Mutating a minibinder against pyrimidine 5'-nucleotidase

The target is pyrimidine 5'-nucleotidase from leotiomyceta.

Target sequence: MESSGYRGHCQRPILFMDIDNCLYPRNKRVHDIMQDLIDKFFIKHLSLSAGDALMLHQKYYKEYGLAIEGLYRHHKIQPLEFNREVDDALPLDEILEPDPELRRLLERFDKDKVKMWLFTNAHITHGKRVIRLLGVEDCFEGITYCDYTAEELLCKPRPEMFEKAEREAGAPAADQCYFVGR

Starting binder sequence: MLEIRFVIFKRKEAQELMASGTYEKIIEELEEETDEELEDAEEAIEVTLKHLDPEMREFFLSVLKN

Co-folded model of the target and the binder:
Amino acid sequence: MESSGYRGHCQRPILFMDIDNCLYPRNKRVHDIMQDLIDKFFIKHLSLSAGDALMLHQKYYKEYGLAIEGLYRHHKIQPLEFNREVDDALPLDEILEPDPELRRLLERFDKDKVKMWLFTNAHITHGKRVIRLLGVEDCFEGITYCDYTAEELLCKPRPEMFEKAEREAGAPAADQCYFVGR
Amino acid sequence: MLEIRFVIFKRKEAQELMASGTYEKIIEELEEETDEELEDAEEAIEVTLKHLDPEMREFFLSVLKN
Repeated sequence: MESSGYRGHCQRPILFMDIDNCLYPRNKRVHDIMQDLIDKFFIKHLSLSAGDALMLHQKYYKEYGLAIEGLYRHHKIQPLEFNREVDDALPLDEILEPDPELRRLLERFDKDKVKMWLFTNAHITHGKRVIRLLGVEDCFEGITYCDYTAEELLCKPRPEMFEKAEREAGAPAADQCYFVGR
Repeated sequence: MLEIRFVIFKRKEAQELMASGTYEKIIEELEEETDEELEDAEEAIEVTLKHLDPEMREFFLSVLKN
């Protein structure tokens, strides 16, 4: 008897889905174009040769998981300036289009049984642009992203980023959180 | 339709795999295995289910529409 009243407070498990190279495949080459734009940003803003830009970009990616973290920490490059010239400059409207089969796949999830939440290392402008172009924005209840306006950048795989995602999505418990890749 | 095959992890495993760089290797291997196009969403579900371990398969089935 008590279980019926207690069950009235049960919450859905959370399905955390990545965006880039998850909601669309790597063979769309968005990653490759982004890498080129990042290297050009290093060349332009740090006055580096192409070879040095590639090496420094790879170093910061390895050390921090995101090139912008290294640019911010070591060169005082503002994250929003980087985002404007890299992520927001991607020609996504030429590459991504509405994906009806992806939408049908996402609609196969019973939204009464699972909460669908986006979880990305990208900034919000890029994340929203991708899901709008793919035609799947309304398939998700929310999005946790790397906040380029924060004093400190926070991204996966730092524990605090997973804690932020779980808190924002209202996860009932850590063991009710499921993380999806492609 | 482009290939869609999901992998699903619990928080601790996801975090550890990403921190070690193993996550990207797993994703690359899955892309190679599912490089052929799938016809529709139901095929993607079947392929995903086929490759999930039993615990994750049970979860995945439990959250799909009937």

None of these binders has been made or tested, so every structure and outcome here is computed rather than measured.

What happens when the binder has isoleucine in place of Phe9, leucine in place of Val63 and phenylalanine in place of Leu64?

Prediction: The mutant is inferior by the score, so the starting design remains the parent sequence. Strand position 9 keeps its backbone hydrogen bond with target Phe179. In the fourth helix, position 63 loses contact with target Phe109, while neighboring Phe64 still lies against target Arg108 and Phe109. The larger pair may fit this patch poorly, but no mutation is tested alone.

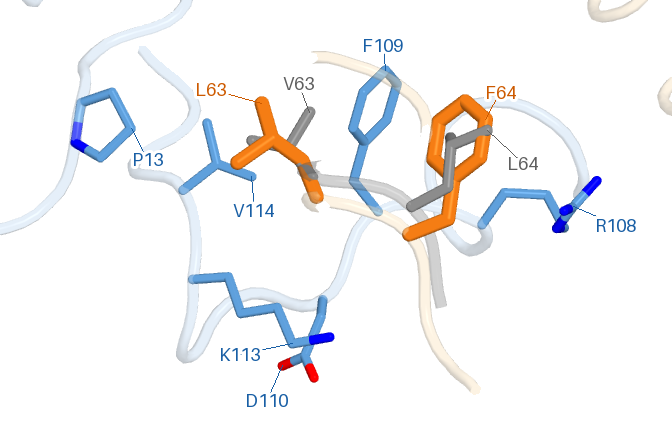
Leucine in place of Val63 and phenylalanine in place of Leu64, with old side chains gray, new ones orange and target residues, including Arg108, Phe109 and Lys113, blue. Each close-up shows one of several predicted models, with close polar atoms joined by dashes; only those that persist from model to model count as bonds in the text.

How does the binder fare with tryptophan in place of Gln15, in its first helix?

Prediction: It is about level by the score, and Gln15 stays. Both side chains rest on target Pro159 and Phe162, so the large ring finds no new partner.

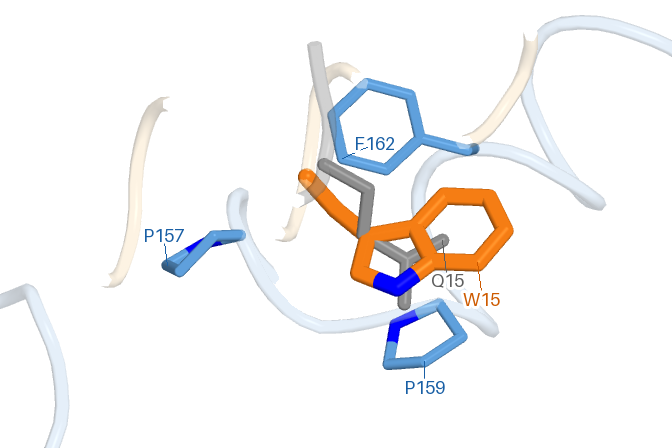
Tryptophan in place of Gln15, beside target Pro157, Pro159 and Phe162.

What about arginine in place of Ala14, with lysine in place of both Asp40 and Glu42?

Prediction: By the score, this mutant is far inferior, and it is discarded. Binder Ala14 sits against target Phe162 and Phe179. Arginine keeps those contacts and forms a salt bridge with target Asp18, but brings its positive charge close to target Lys156. Binder Lys42 loses the salt bridge to target Arg108, while position 40 had little contact to lose. Unfavorable charges plausibly contribute, though the blame cannot be divided.

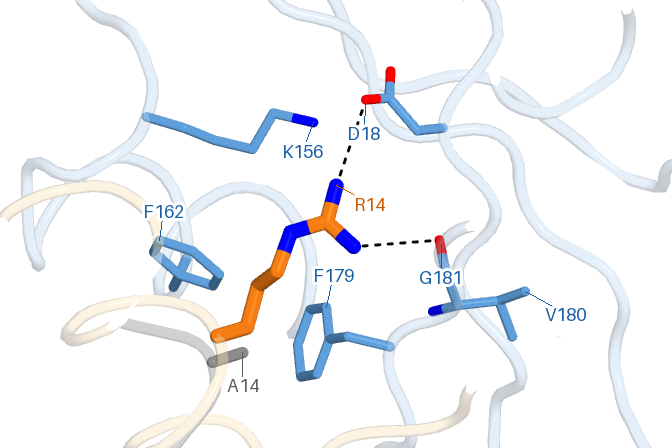
Arginine in place of Ala14, near target Asp18, Lys156, Phe162 and Phe179.

Does valine in place of Glu3, in the binder's opening loop, make a difference?

Prediction: The score hardly moves, and Glu3 is retained. A hydrogen bond from this residue's backbone to target Arg182 gives way to a glancing contact, which suggests that the bond is dispensable.

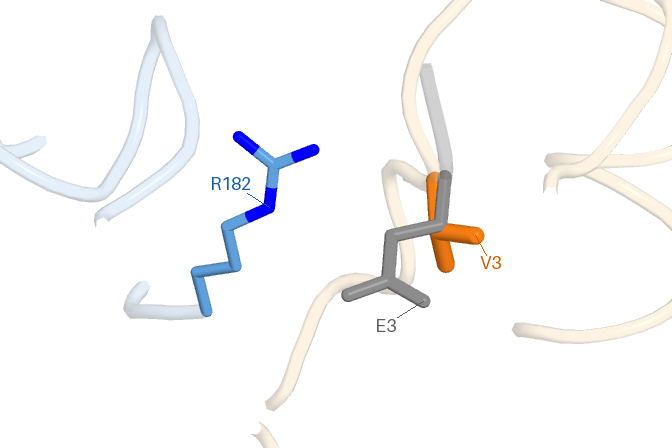
Valine in place of Glu3, with target Arg182.

What follows from alanine in place of Arg5, isoleucine in place of Phe9 and glutamate in place of Ala19?

Prediction: The mutant roughly ties by the score, leaving the parent sequence unchanged. Binder position 5 still only grazes target Gly181 and Arg182, and position 19 still meets target Pro157. Position 9 again holds its bond to target Phe179. That bond joins two backbones, which may explain why isoleucine, a residue well suited to strands, is tolerated here.

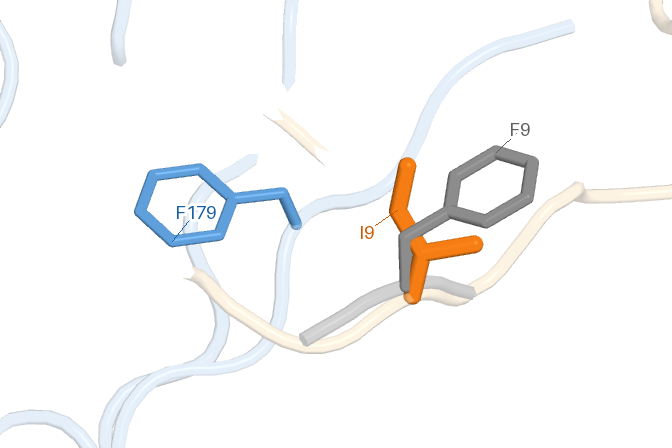
Isoleucine in place of Phe9, beside target Phe179.

How does tryptophan in place of Glu42, in the binder's third helix, compare?

Prediction: It is inferior by the score and is dropped. Glutamate both lies against target Arg108 and forms a salt bridge with it. Tryptophan preserves the contact but cannot pair charges, so the negative charge seems to be what matters. The earlier mutant containing Lys42 fits this reading.

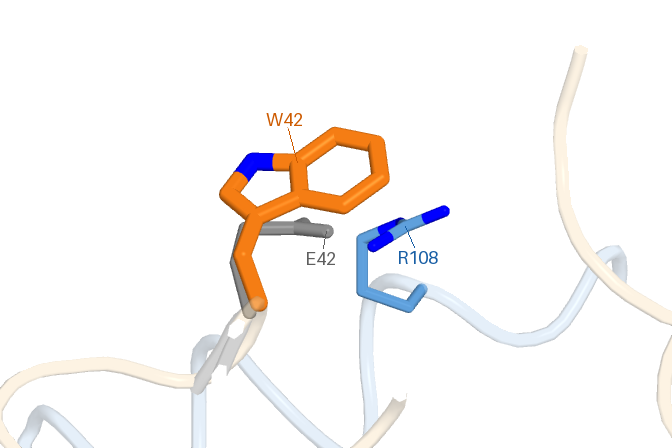
Tryptophan in place of Glu42, next to target Arg108.

What does proline in place of Arg5 do in the binder's opening loop?

Prediction: This mutant is superior by the score and becomes the parent sequence. Neither residue makes much contact, but the surrounding loop rearranges. The backbone hydrogen bond to target Arg182 passes from binder Glu3 to Ile4, binder Leu2 reaches that same arginine, and Glu3 meets target Asn27. Some packing on target Leu105 and Arg108 is lost. Proline restricts the backbone, so it may help by setting the loop's shape.

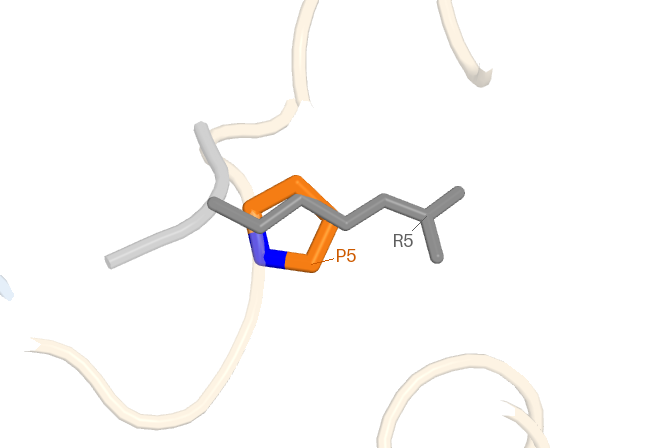
Proline in place of Arg5, with no target residue near enough to draw.

What is the effect of valine in place of Tyr23, in the binder's second helix?

Prediction: The result is inferior by the score, so Tyr23 stays. Tyrosine forms a hydrogen bond to the backbone of target Arg182, whereas the short, nonpolar valine makes no lasting contact. The salt bridge from binder Glu31 to target Arg26 also disappears. Losing these polar links probably accounts for the decline.

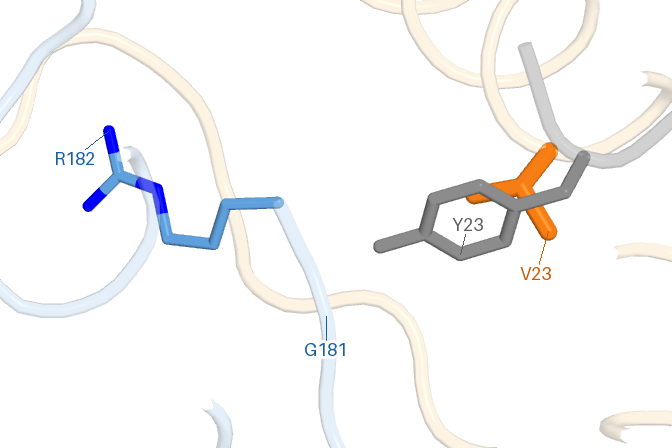
Valine in place of Tyr23, with target Gly181 and Arg182.

And proline in place of Lys10, where the binder's strand meets its first helix?

Prediction: Superior by the score, this mutant is the new parent sequence. Lysine touches target Asp175 and Tyr178 and bonds to the backbone of Asp175, while proline only brushes target Cys177 and Tyr178. However, binder Arg11 gains a backbone bond with target Cys177, giving up its links to target Pro159 and Glu163, and binder Gln15 bonds to the backbone of target Pro157. Proline may hold the junction in a shape that extends the strand pairing.

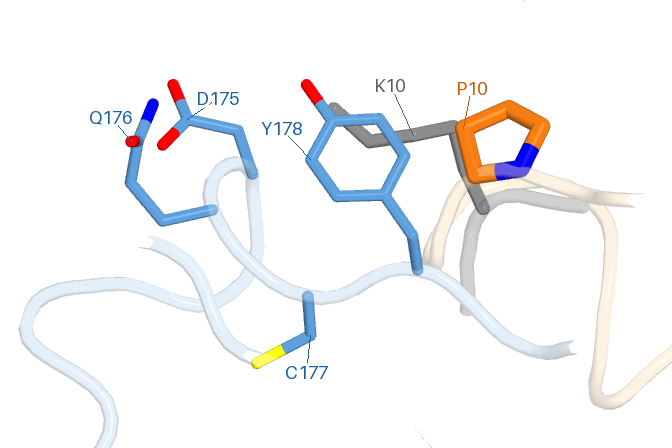
Proline in place of Lys10, alongside target Asp175, Gln176, Cys177 and Tyr178.

Does leucine in place of Ile27, in the binder's second helix, matter?

Prediction: The two are nearly equal by the score, and the parent sequence keeps Ile27. These nonpolar isomers both lean on target Arg182, apparently to similar effect.

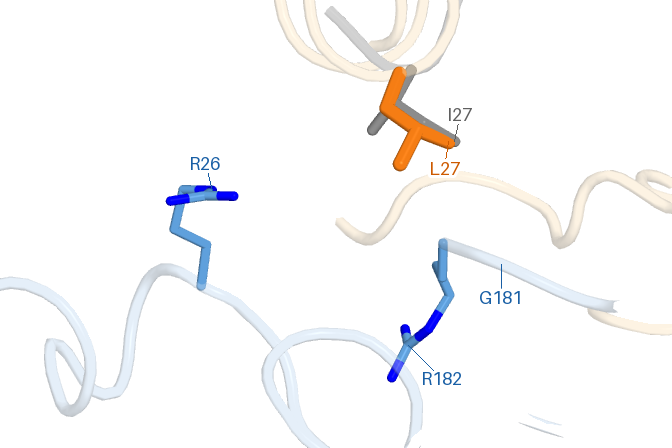
Leucine in place of Ile27, near target Arg26, Gly181 and Arg182.

What if the fourth helix carries valine in place of Met56, tyrosine in place of Phe60 and isoleucine in place of Val63?

Prediction: Little changes by the score, and none of these mutations is kept. The shorter Val56 loses touch with target Tyr178. Binder Tyr60 and Ile63 both stay against target Phe109, and Ile63 retains its contact with target Val114 and its backbone bond with target Asp110. This patch seems to accept conservative changes that preserve its packing.

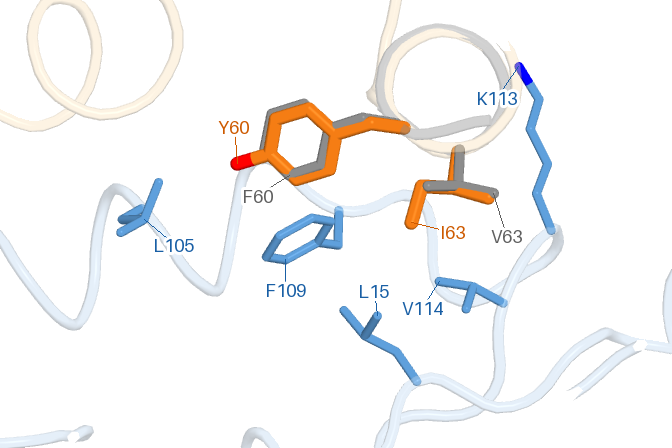
Isoleucine in place of Val63 and tyrosine in place of Phe60, near target Leu105, Phe109 and Val114.

How does proline in place of Glu39, in the loop before the binder's third helix, turn out?

Prediction: It is comparable by the score and is not adopted. Glutamate only skims target Glu101, proline has no stable contact, and nothing else at the interface shifts. Adding a proline to a loop evidently does not always help.

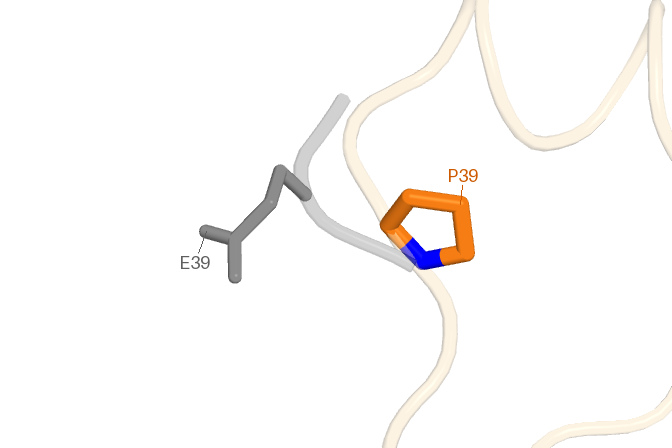
Proline in place of Glu39, with no target residue close enough to show.

What comes of leucine in place of both Val7 and Ile27, together with phenylalanine in place of Leu30?

Prediction: The combination is superior by the score, and all three mutations enter the parent sequence. Binder Leu7 keeps the backbone bond with target Gly181 but no longer packs against it, while binder Leu27 now covers Gly181 as well as target Arg182. Binder Phe30 also reaches Arg182, where Leu30 had no steady contact. An aromatic ring suits arginine's flat charged group, so Phe30 is a plausible contributor. Still, Leu27 alone made little difference, and neither of the other mutations is isolated.

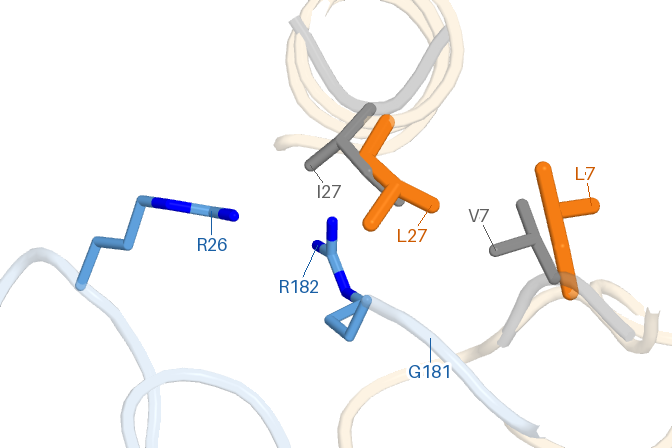
Leucine in place of both Val7 and Ile27, with target Arg26, Gly181 and Arg182.

How does the binder respond to glutamate in place of Leu27?

Prediction: The mutant is inferior by the score, and Leu27 stays. Glutamate still touches target Arg182 and adds a hydrogen bond to its backbone, but loses target Gly181 and forms no salt bridge. The cost of partly burying a charge may outweigh the new bond at a site that accepts both isoleucine and leucine.

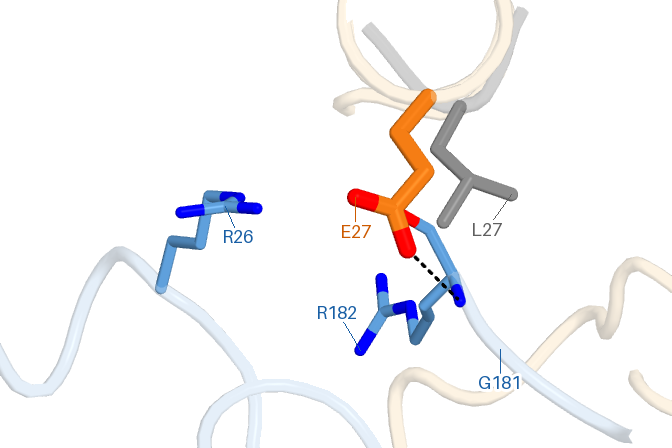
Glutamate in place of Leu27, beside target Arg26, Gly181 and Arg182.

What happens with leucine in place of Arg11, in the binder's first helix?

Prediction: By the score it is a near tie, so Arg11 remains. Leucine gives up the salt bridge to target Glu166, keeps the backbone bond with target Cys177, and adds target Phe16 and Phe119 to its contacts with Phe162 and Phe179. The extra nonpolar packing may offset the lost charge pair.

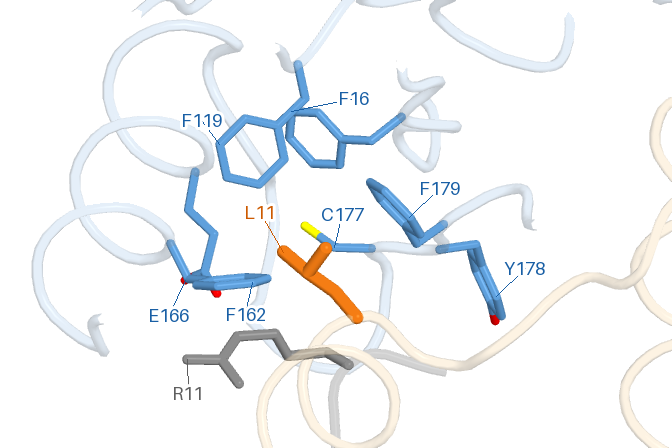
Leucine in place of Arg11, among target Phe16, Phe119, Phe162, Glu166 and Phe179.

What does lysine in place of Glu3 bring?

Prediction: The mutant is about even by the score and is not carried forward. In the parent sequence, Glu3 sits near the like charges of target Asp99 and Glu101, yet touches Glu101 and bonds to the backbone of target Leu102. Lysine exchanges all of this for a bond from its backbone to target Arg182. Relief from repulsion and the loss of contacts may cancel.

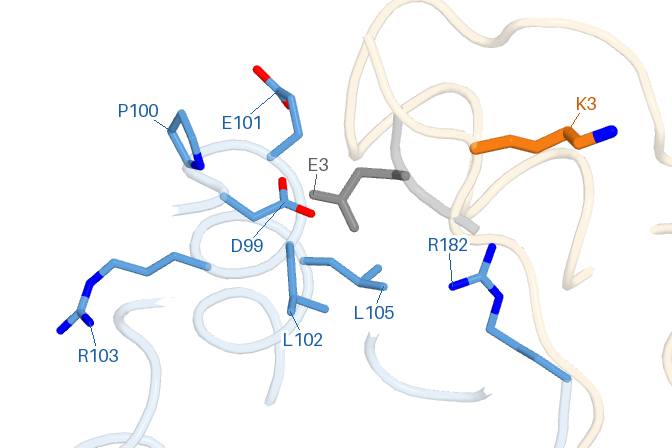
Lysine in place of Glu3, with target Asp99, Glu101, Leu102 and Arg182.

The best design is far superior to the starting binder by the score, and its interface is predicted with confidence. It carries proline in place of Arg5 and Lys10, leucine in place of Val7 and Ile27, and phenylalanine in place of Leu30.

Final binder sequence: MLEIPFLIFPRKEAQELMASGTYEKILEEFEEETDEELEDAEEAIEVTLKHLDPEMREFFLSVLKN

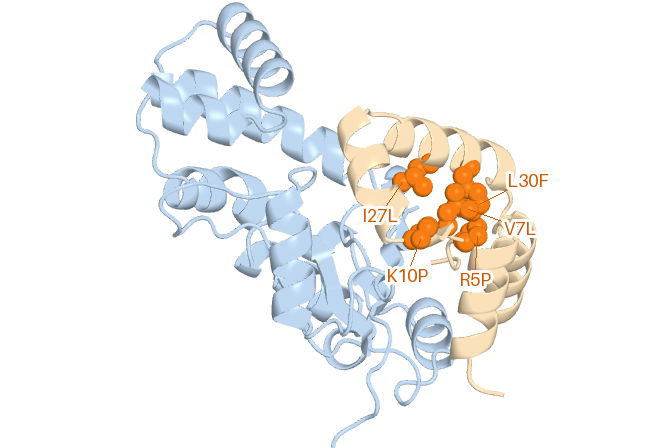
The whole final complex, with the target pale blue, the binder pale orange and side chains that differ from the start as orange spheres.

For this target, the predictions favor a binder whose backbone at positions 7, 9 and 11 pairs with target Gly181, Phe179 and Cys177, with prolines at 5 and 10 that probably shape this stretch. Around target Arg182, they favor tyrosine at binder position 23 and a nonpolar residue at 27, best as Leu27 together with Leu7 and Phe30. They also favor glutamate at 42, facing target Arg108. Nonpolar binder residues at 6, 45, 59, 60, 63 and 64 cover the surface that includes target Leu105, Phe109 and Tyr178.

Binder positions 3, 11 and 15 tolerate quite different side chains. The predictions argue against removing the negative charge at 42, placing one at 27 or shortening Tyr23 to valine. With less certainty, because the mutations came in groups, they also discourage arginine in place of the small Ala14 and enlarging positions 63 and 64 together.